Scientist: The target is small ribosomal subunit protein uS15 from Methanobrevibacter smithii.

Target sequence: MARPEWVTYSDEEIEEMILKFNKEGKSTSEIGIILRDQYGIPSVKEVTGERITQILKRNDQAGKYPEDLMNLIKRAVNIRDHLAENPKDLHSKRGLTIIESRIRRLASYYVNEGALPEGWRYNPKEAALLVK

Starting minibinder: HLSPEEILTIMIEAIENLENIVDNALDIVYDYDPDDEDDEKKIDEILDKAMDIEIELLKLKKKAREEAIEAKAAQ

Predicted structure:
Amino acid sequence: MARPEWVTYSDEEIEEMILKFNKEGKSTSEIGIILRDQYGIPSVKEVTGERITQILKRNDQAGKYPEDLMNLIKRAVNIRDHLAENPKDLHSKRGLTIIESRIRRLASYYVNEGALPEGWRYNPKEAALLVK
Amino acid sequence: HLSPEEILTIMIEAIENLENIVDNALDIVYDYDPDDEDDEKKIDEILDKAMDIEIELLKLKKKAREEAIEAKAAQ
């Protein structure tokens, strides 16, 4: 079904409302009713292309890590991909060593602060799965 | 005349500027290739201290935000 013309909220605004109500402890059924009755959004799937549960699952995974840590991990993955094609590039290898040291220090800080689970460790072999 | 809350806000902004400076400095050093082992060792010691500073700035920012909350509550 096409997006109803009376829905003036963008997909991003609808996502923000869903995340806000979920943080308040509302179930997906309650969120759907609130969006329909109070905001005129009859079906989140028809308007955004995703179900409420899909939006919550995606954002729970995406908001799991601090932004500065994720940025460093993305850079490390890029350098590792470069090194797979250019294995004798010692400058990039040194840069990777430095970036991974920063990653481990940030991760330790965030574990101590509670932003990461206790025992979390940076795993370079699985890093691409975290940032994809 | 600034309130304690206004002073702490300015300090938080200054800490964030320092975080950017440290991040930029670390990026510059990534591309530097020391010519000998003595220079490499000196640069690595500076990098280690810069990474320590990066973490201390995060701690200081958290403390400043907590103090700003307490200053607001004390009004």

All structures and binding effects discussed here are predicted rather than measured.

The first design carries Asp23Trp and Glu54Gln. In the parent, our starting binder, both acids form salt bridges with target Arg102. Do the edits loosen the binder's hold?

Colleague: No, the predicted hold is about the same. Binder Trp23 rests against target Leu72, Arg102 and Leu106, while Gln54 has no steady partner. The new packing may offset the lost charge pairs. The parent stays.

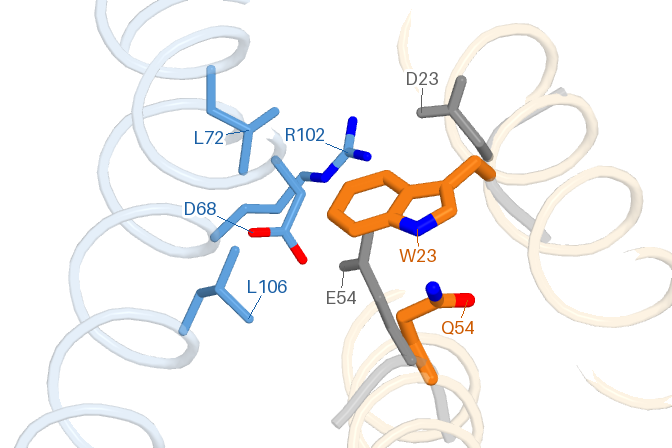
Asp23Trp and Glu54Gln, with old side chains gray, new ones orange, and target Asp68, Leu72, Arg102 and Leu106 blue. Throughout, dashed lines are the polar contacts of just the one model drawn; only those that persist from model to model count as bonds in the text.

Scientist: Binder Tyr30 lies against target Arg75, Ile98 and Ile99 and hydrogen-bonds to Arg102, while binder Leu47 touches Ile98. Would Tyr30Trp with Leu47Phe outcompete the parent?

Colleague: No, it is predicted to lose. Trp30 meets target Ile79 and Gly95 instead, Phe47 keeps the Ile98 contact, and binder Asp48 loses its salt bridge to target Arg105. The bulkier side chains may shift the fit.

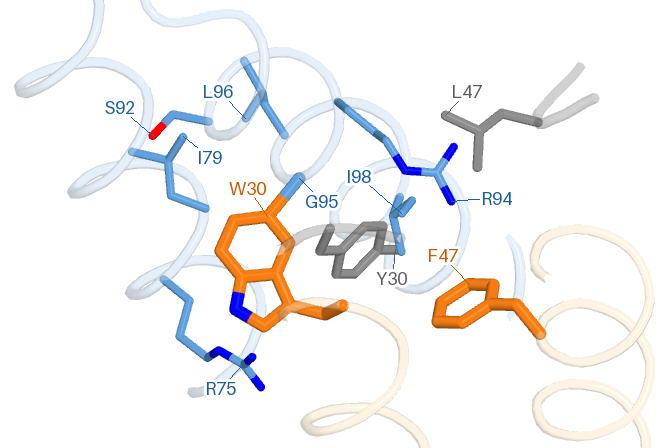
Tyr30Trp and Leu47Phe near target Arg75, Ile79, Gly95 and Ile98.

Scientist: Asp27Glu, Asp48Arg and Glu54Leu change acids that pair with target Arg75, Arg105 and Arg102, respectively. Do they do anything to binding?

Colleague: Yes, they greatly weaken predicted binding, and no reliable bound arrangement emerges. Placing arginine opposite target Arg105 could turn attraction into repulsion, though that edit isn't isolated.

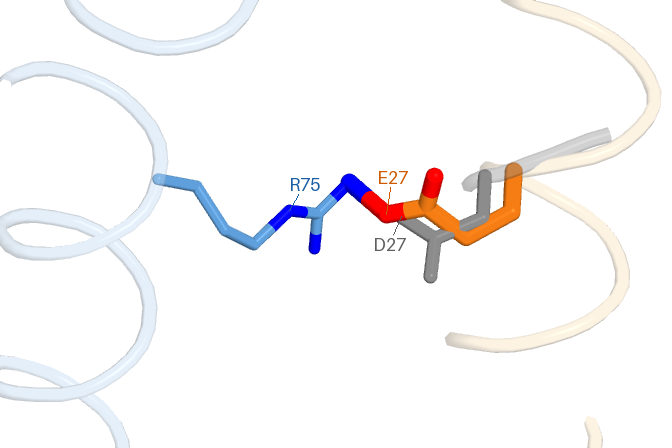
Asp27Glu with target Arg75.

Scientist: Binder Leu26 leans on target Arg102, and binder Tyr30 spans Arg75, Ile98, Ile99 and Arg102. Would Leu26Gln with Tyr30Val raise or lower binding?

Colleague: Neither; expected binding is about level, so the parent stays. Gln26 keeps the packing and hydrogen-bonds to target Arg102, while Val30 touches Ile98. Glutamine may stand in for the tyrosine's hydrogen bond.

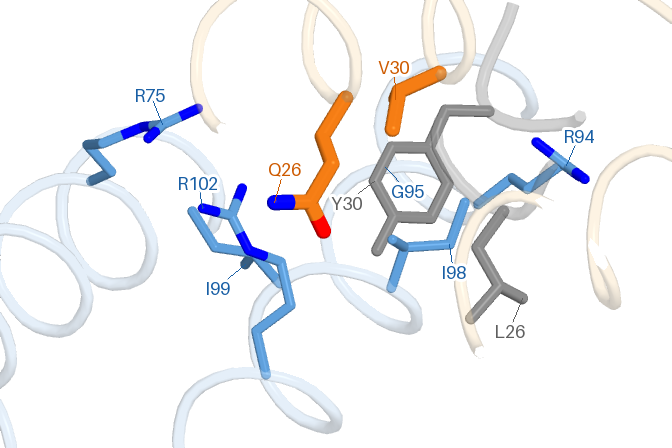
Leu26Gln and Tyr30Val near target Arg75, Ile98, Ile99 and Arg102.

Scientist: Leu26Glu replaces the leucine against target Arg102, and Asp48Trp the acid paired with target Arg105. Do they reduce the hold?

Colleague: Yes, the modelled hold falls sharply, leaving no trustworthy placement. Tryptophan cannot supply the salt bridge, which is a plausible cause, but either edit could contribute.

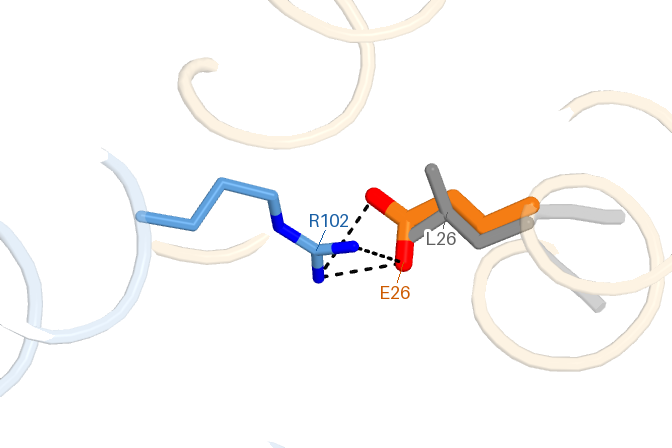
Leu26Glu with target Arg102.

Scientist: Binder Asn17 has no steady contact, and Glu54 pairs with target Arg102. Would Asn17Asp with Glu54Gln beat the parent?

Colleague: No, the predictions favor the parent. Gln54 only grazes target Arg102, Asp17 finds no partner, and binder Tyr30 moves its hydrogen bond from Arg102 to the backbone of target Gly95. Losing the salt bridge may cost more here because there is no Trp23 to compensate.

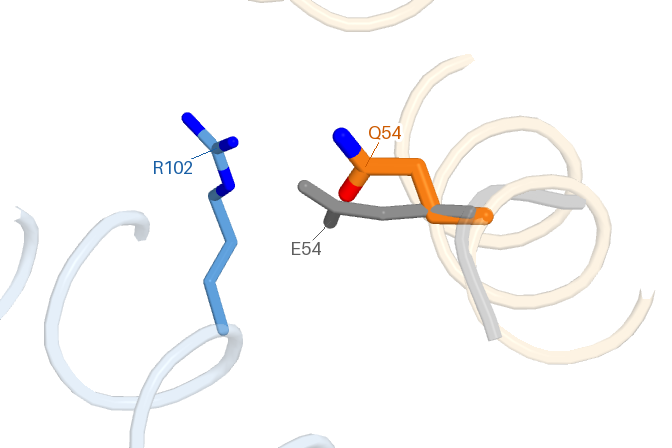
Glu54Gln with target Arg102.

Scientist: Leu26Gln, Asp48Gln and Leu58Val alter residues touching target Arg102, Arg105 and Tyr109, respectively. Do they affect binding at all?

Colleague: Yes, computed binding is far weaker, and the complex is too uncertain to read contacts from. Every design lacking binder Asp48 so far fares very poorly, suggesting its charge matters, although a shorter residue 58 could also hurt.

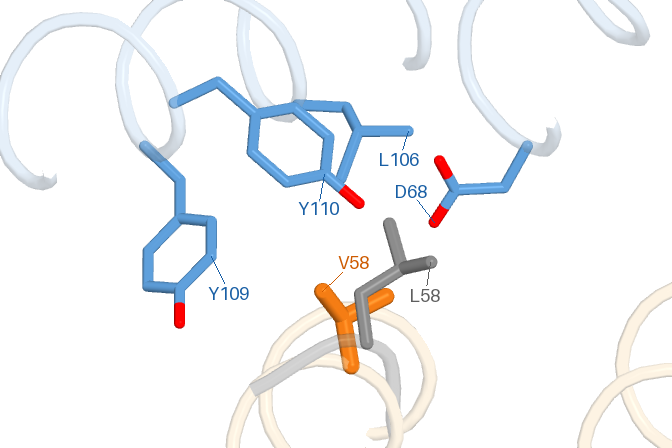
Leu58Val with target Asp68, Leu106, Tyr109 and Tyr110.

Scientist: Binder Asp27 pairs with target Arg75, and binder Lys59 lies along target Tyr109. Would Asp27Trp with Lys59Phe raise or lower binding?

Colleague: Neither, by prediction, so they aren't kept. Trp27 covers target Leu72 and Arg75, while Phe59 just brushes Tyr109. Binder Asp31 takes over the salt bridge to Arg75, but binder Lys62 loses target Glu113. Gains and losses seem to cancel.

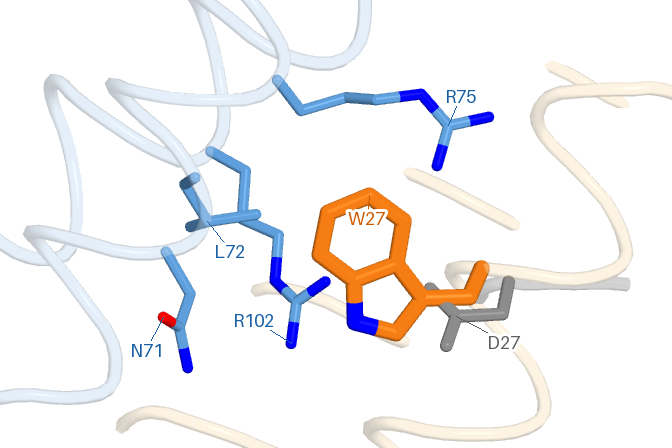
Asp27Trp near target Asn71, Leu72, Arg75 and Arg102.

Scientist: Asp44Tyr and Asp52Gln remove acids paired with target Arg94 and Arg105, respectively. Does the grip weaken?

Colleague: Yes, the predicted grip weakens slightly. Tyr44 settles against target Arg94 and Ile98, and Gln52 hardly reaches Arg105. The cost may be small because binder Glu40 and Asp48 also serve those arginines.

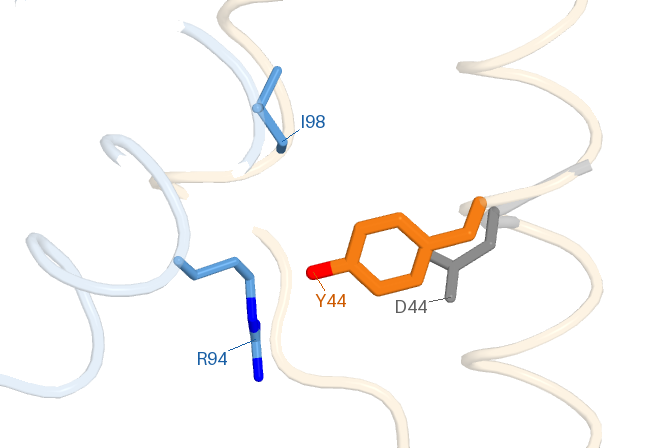
Asp44Tyr beside target Arg94 and Ile98.

Scientist: Tyr30Val removes the ring over target Arg75, Ile98 and Ile99, and Glu54Tyr replaces an acid paired with target Arg102. Would this design outcompete the parent?

Colleague: Yes, it is predicted to, and it becomes the parent. Tyr54 hydrogen-bonds to target Asp68 and packs against Asp68 and Leu106, while Val30 only skims target His91, Arg94, Gly95 and Ile98. Tyrosine's ring and hydroxyl plausibly suit a patch that is part greasy, part polar, but neither edit appears alone.

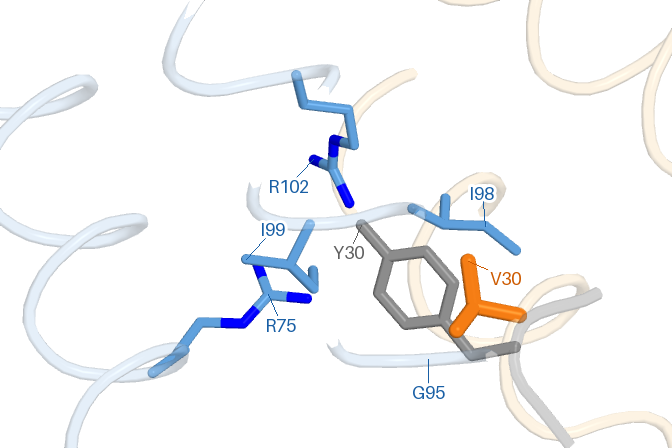
Tyr30Val near target Arg75, Gly95, Ile98, Ile99 and Arg102.

Scientist: In this parent, Leu26 touches target Arg102, Val30 makes those light contacts, and Asp31 has a backbone hydrogen bond with target His91. Do Leu26Glu, Val30Asp and Asp31Glu do anything to binding?

Colleague: Not really; they are computed to be neutral and aren't kept. Glu26 bridges target Arg75 and Arg102, Asp30 grazes His91, and Glu31 has no steady contact. Binder Asp27 loses its bridges to both arginines, so the added acids probably just redistribute the pairing.

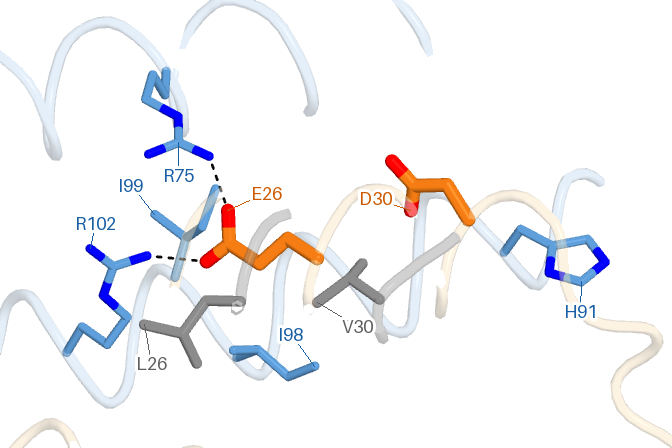
Leu26Glu and Val30Asp near target Arg75, His91 and Arg102.

Scientist: Binder Met51 sits against target Arg102, Arg105 and Leu106, Tyr54 against target Asp68 and Leu106, and Leu58 against target Tyr109. Would Met51Asp, Tyr54Arg and Leu58Asn raise or lower binding?

Colleague: They are expected to lower it greatly, with no dependable complex. Charged and polar replacements probably strip away the nonpolar packing around target Leu106 and Tyr109.

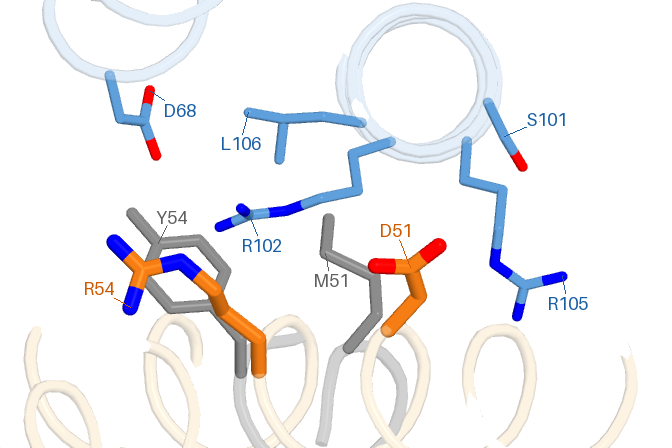
Met51Asp and Tyr54Arg with target Asp68, Arg102, Arg105 and Leu106.

Scientist: Binder Glu16 has no steady contact, Leu26 touches target Arg102, and Asp27 pairs with target Arg75 and Arg102. Do Glu16Lys, Leu26Gln and Asp27Asn reduce the hold?

Colleague: No, the predicted hold becomes slightly firmer, and all three carry forward. Gln26 hydrogen-bonds to target Arg102 and the Gly95 backbone, and touches Ile98. Lys16 and Asn27 lack steady contacts. The glutamine's bonds may help, though its share is uncertain.

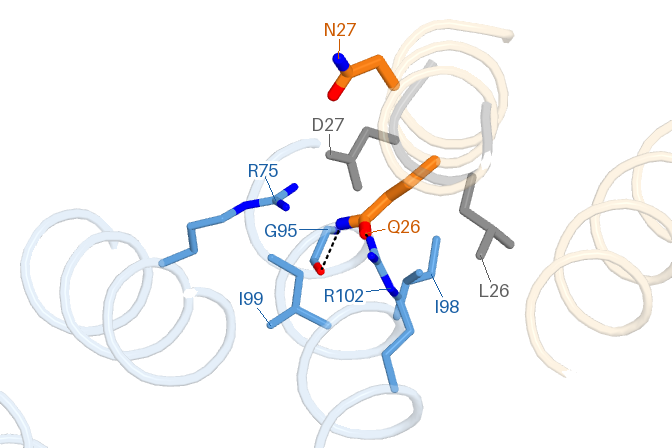
Leu26Gln and Asp27Asn near target Arg75, Gly95, Ile98 and Arg102.

Scientist: Neither Asp35 in the binder's loop nor Ala68 in its second helix steadily touches the target. Do Asp35Glu and Ala68Leu change binding at all?

Colleague: Yes, they strengthen predicted binding, giving a new parent. Leu68 merely brushes target Glu13, and Glu35 has no steady partner. Elsewhere, binder Asn27 gains hydrogen bonds to target Arg75 and Arg102. The edited residues' own contacts don't explain the gain.

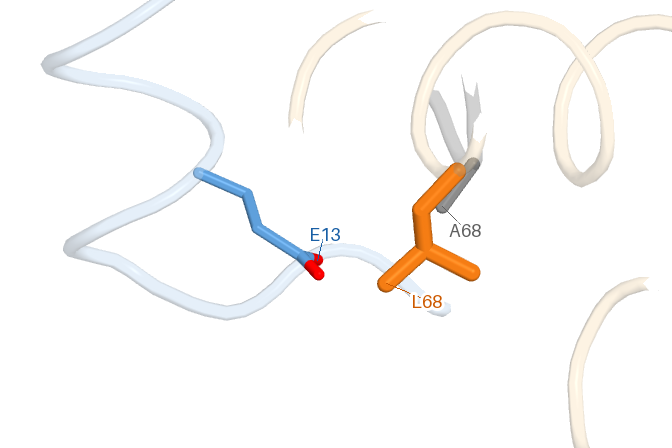
Ala68Leu beside target Glu13.

Scientist: Binder Glu40 packs and pairs with target Arg94. Binder Ile69 nestles among target Tyr9, Met17 and Tyr39, with a backbone hydrogen bond to Tyr9. Would Glu40Asp with Ile69Val raise or lower binding?

Colleague: Neither; modelled binding is about unchanged, and the parent stays. Asp40 keeps the salt bridge, and Val69 keeps both target tyrosines but loses Met17. The shorter side chains apparently preserve enough of the same chemistry.

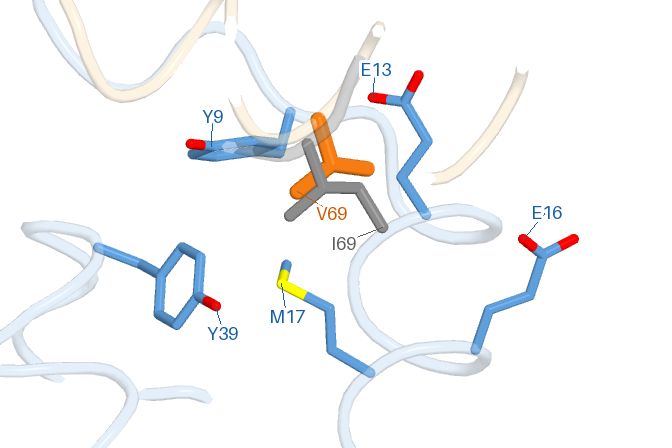
Ile69Val near target Tyr9, Met17 and Tyr39.

Scientist: Which design is best overall?

Colleague: The one carrying Glu16Lys, Leu26Gln, Asp27Asn, Tyr30Val, Asp35Glu, Glu54Tyr and Ala68Leu. Its predicted binding is far better than the starting binder's, with moderate confidence in the interface.

Its sequence: HLSPEEILTIMIEAIKNLENIVDNAQNIVVDYDPEDEDDEKKIDEILDKAMDIYIELLKLKKKAREELIEAKAAQ

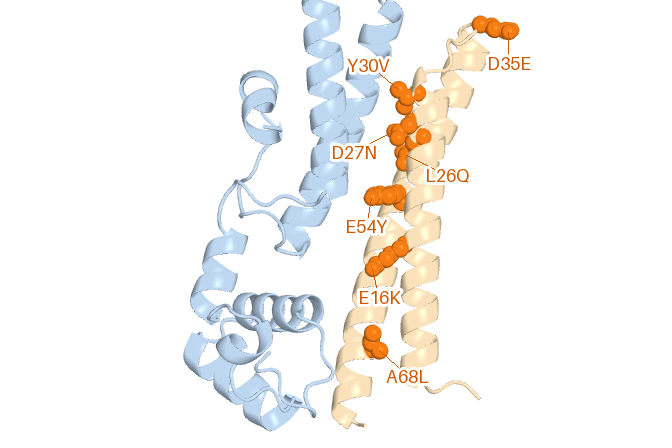
The final complex, with the target pale blue, the binder pale orange and side chains that differ from the start as orange spheres.

Scientist: What does this target want from a binder?

Colleague: The predictions favor acids facing its arginines: binder positions 40 and 44 for target Arg94, 48 and 52 for Arg105, and 23 for Arg102. Binder Asp48 looks the most worth preserving, although it never changes alone. Around target Arg75 and Arg102, neutral amides at binder 26 and 27 also serve, and a small valine suffices at 30.

They also favor nonpolar packing from binder Leu47, Met51, Ile55 and Leu58 across target Ile98, Leu106 and Tyr109, with binder Tyr54 reaching target Asp68. Farther along, binder Lys62, Arg65 and Lys72 meet target glutamates, and isoleucine or valine at 69 fits against target Tyr9 and Tyr39.

The predictions argue against removing the acid at binder 48, enlarging 30 and 47 together, or putting charged and polar side chains at 51, 54 and 58 together. Crowding more acids around binder 26 and 30 brings no expected gain.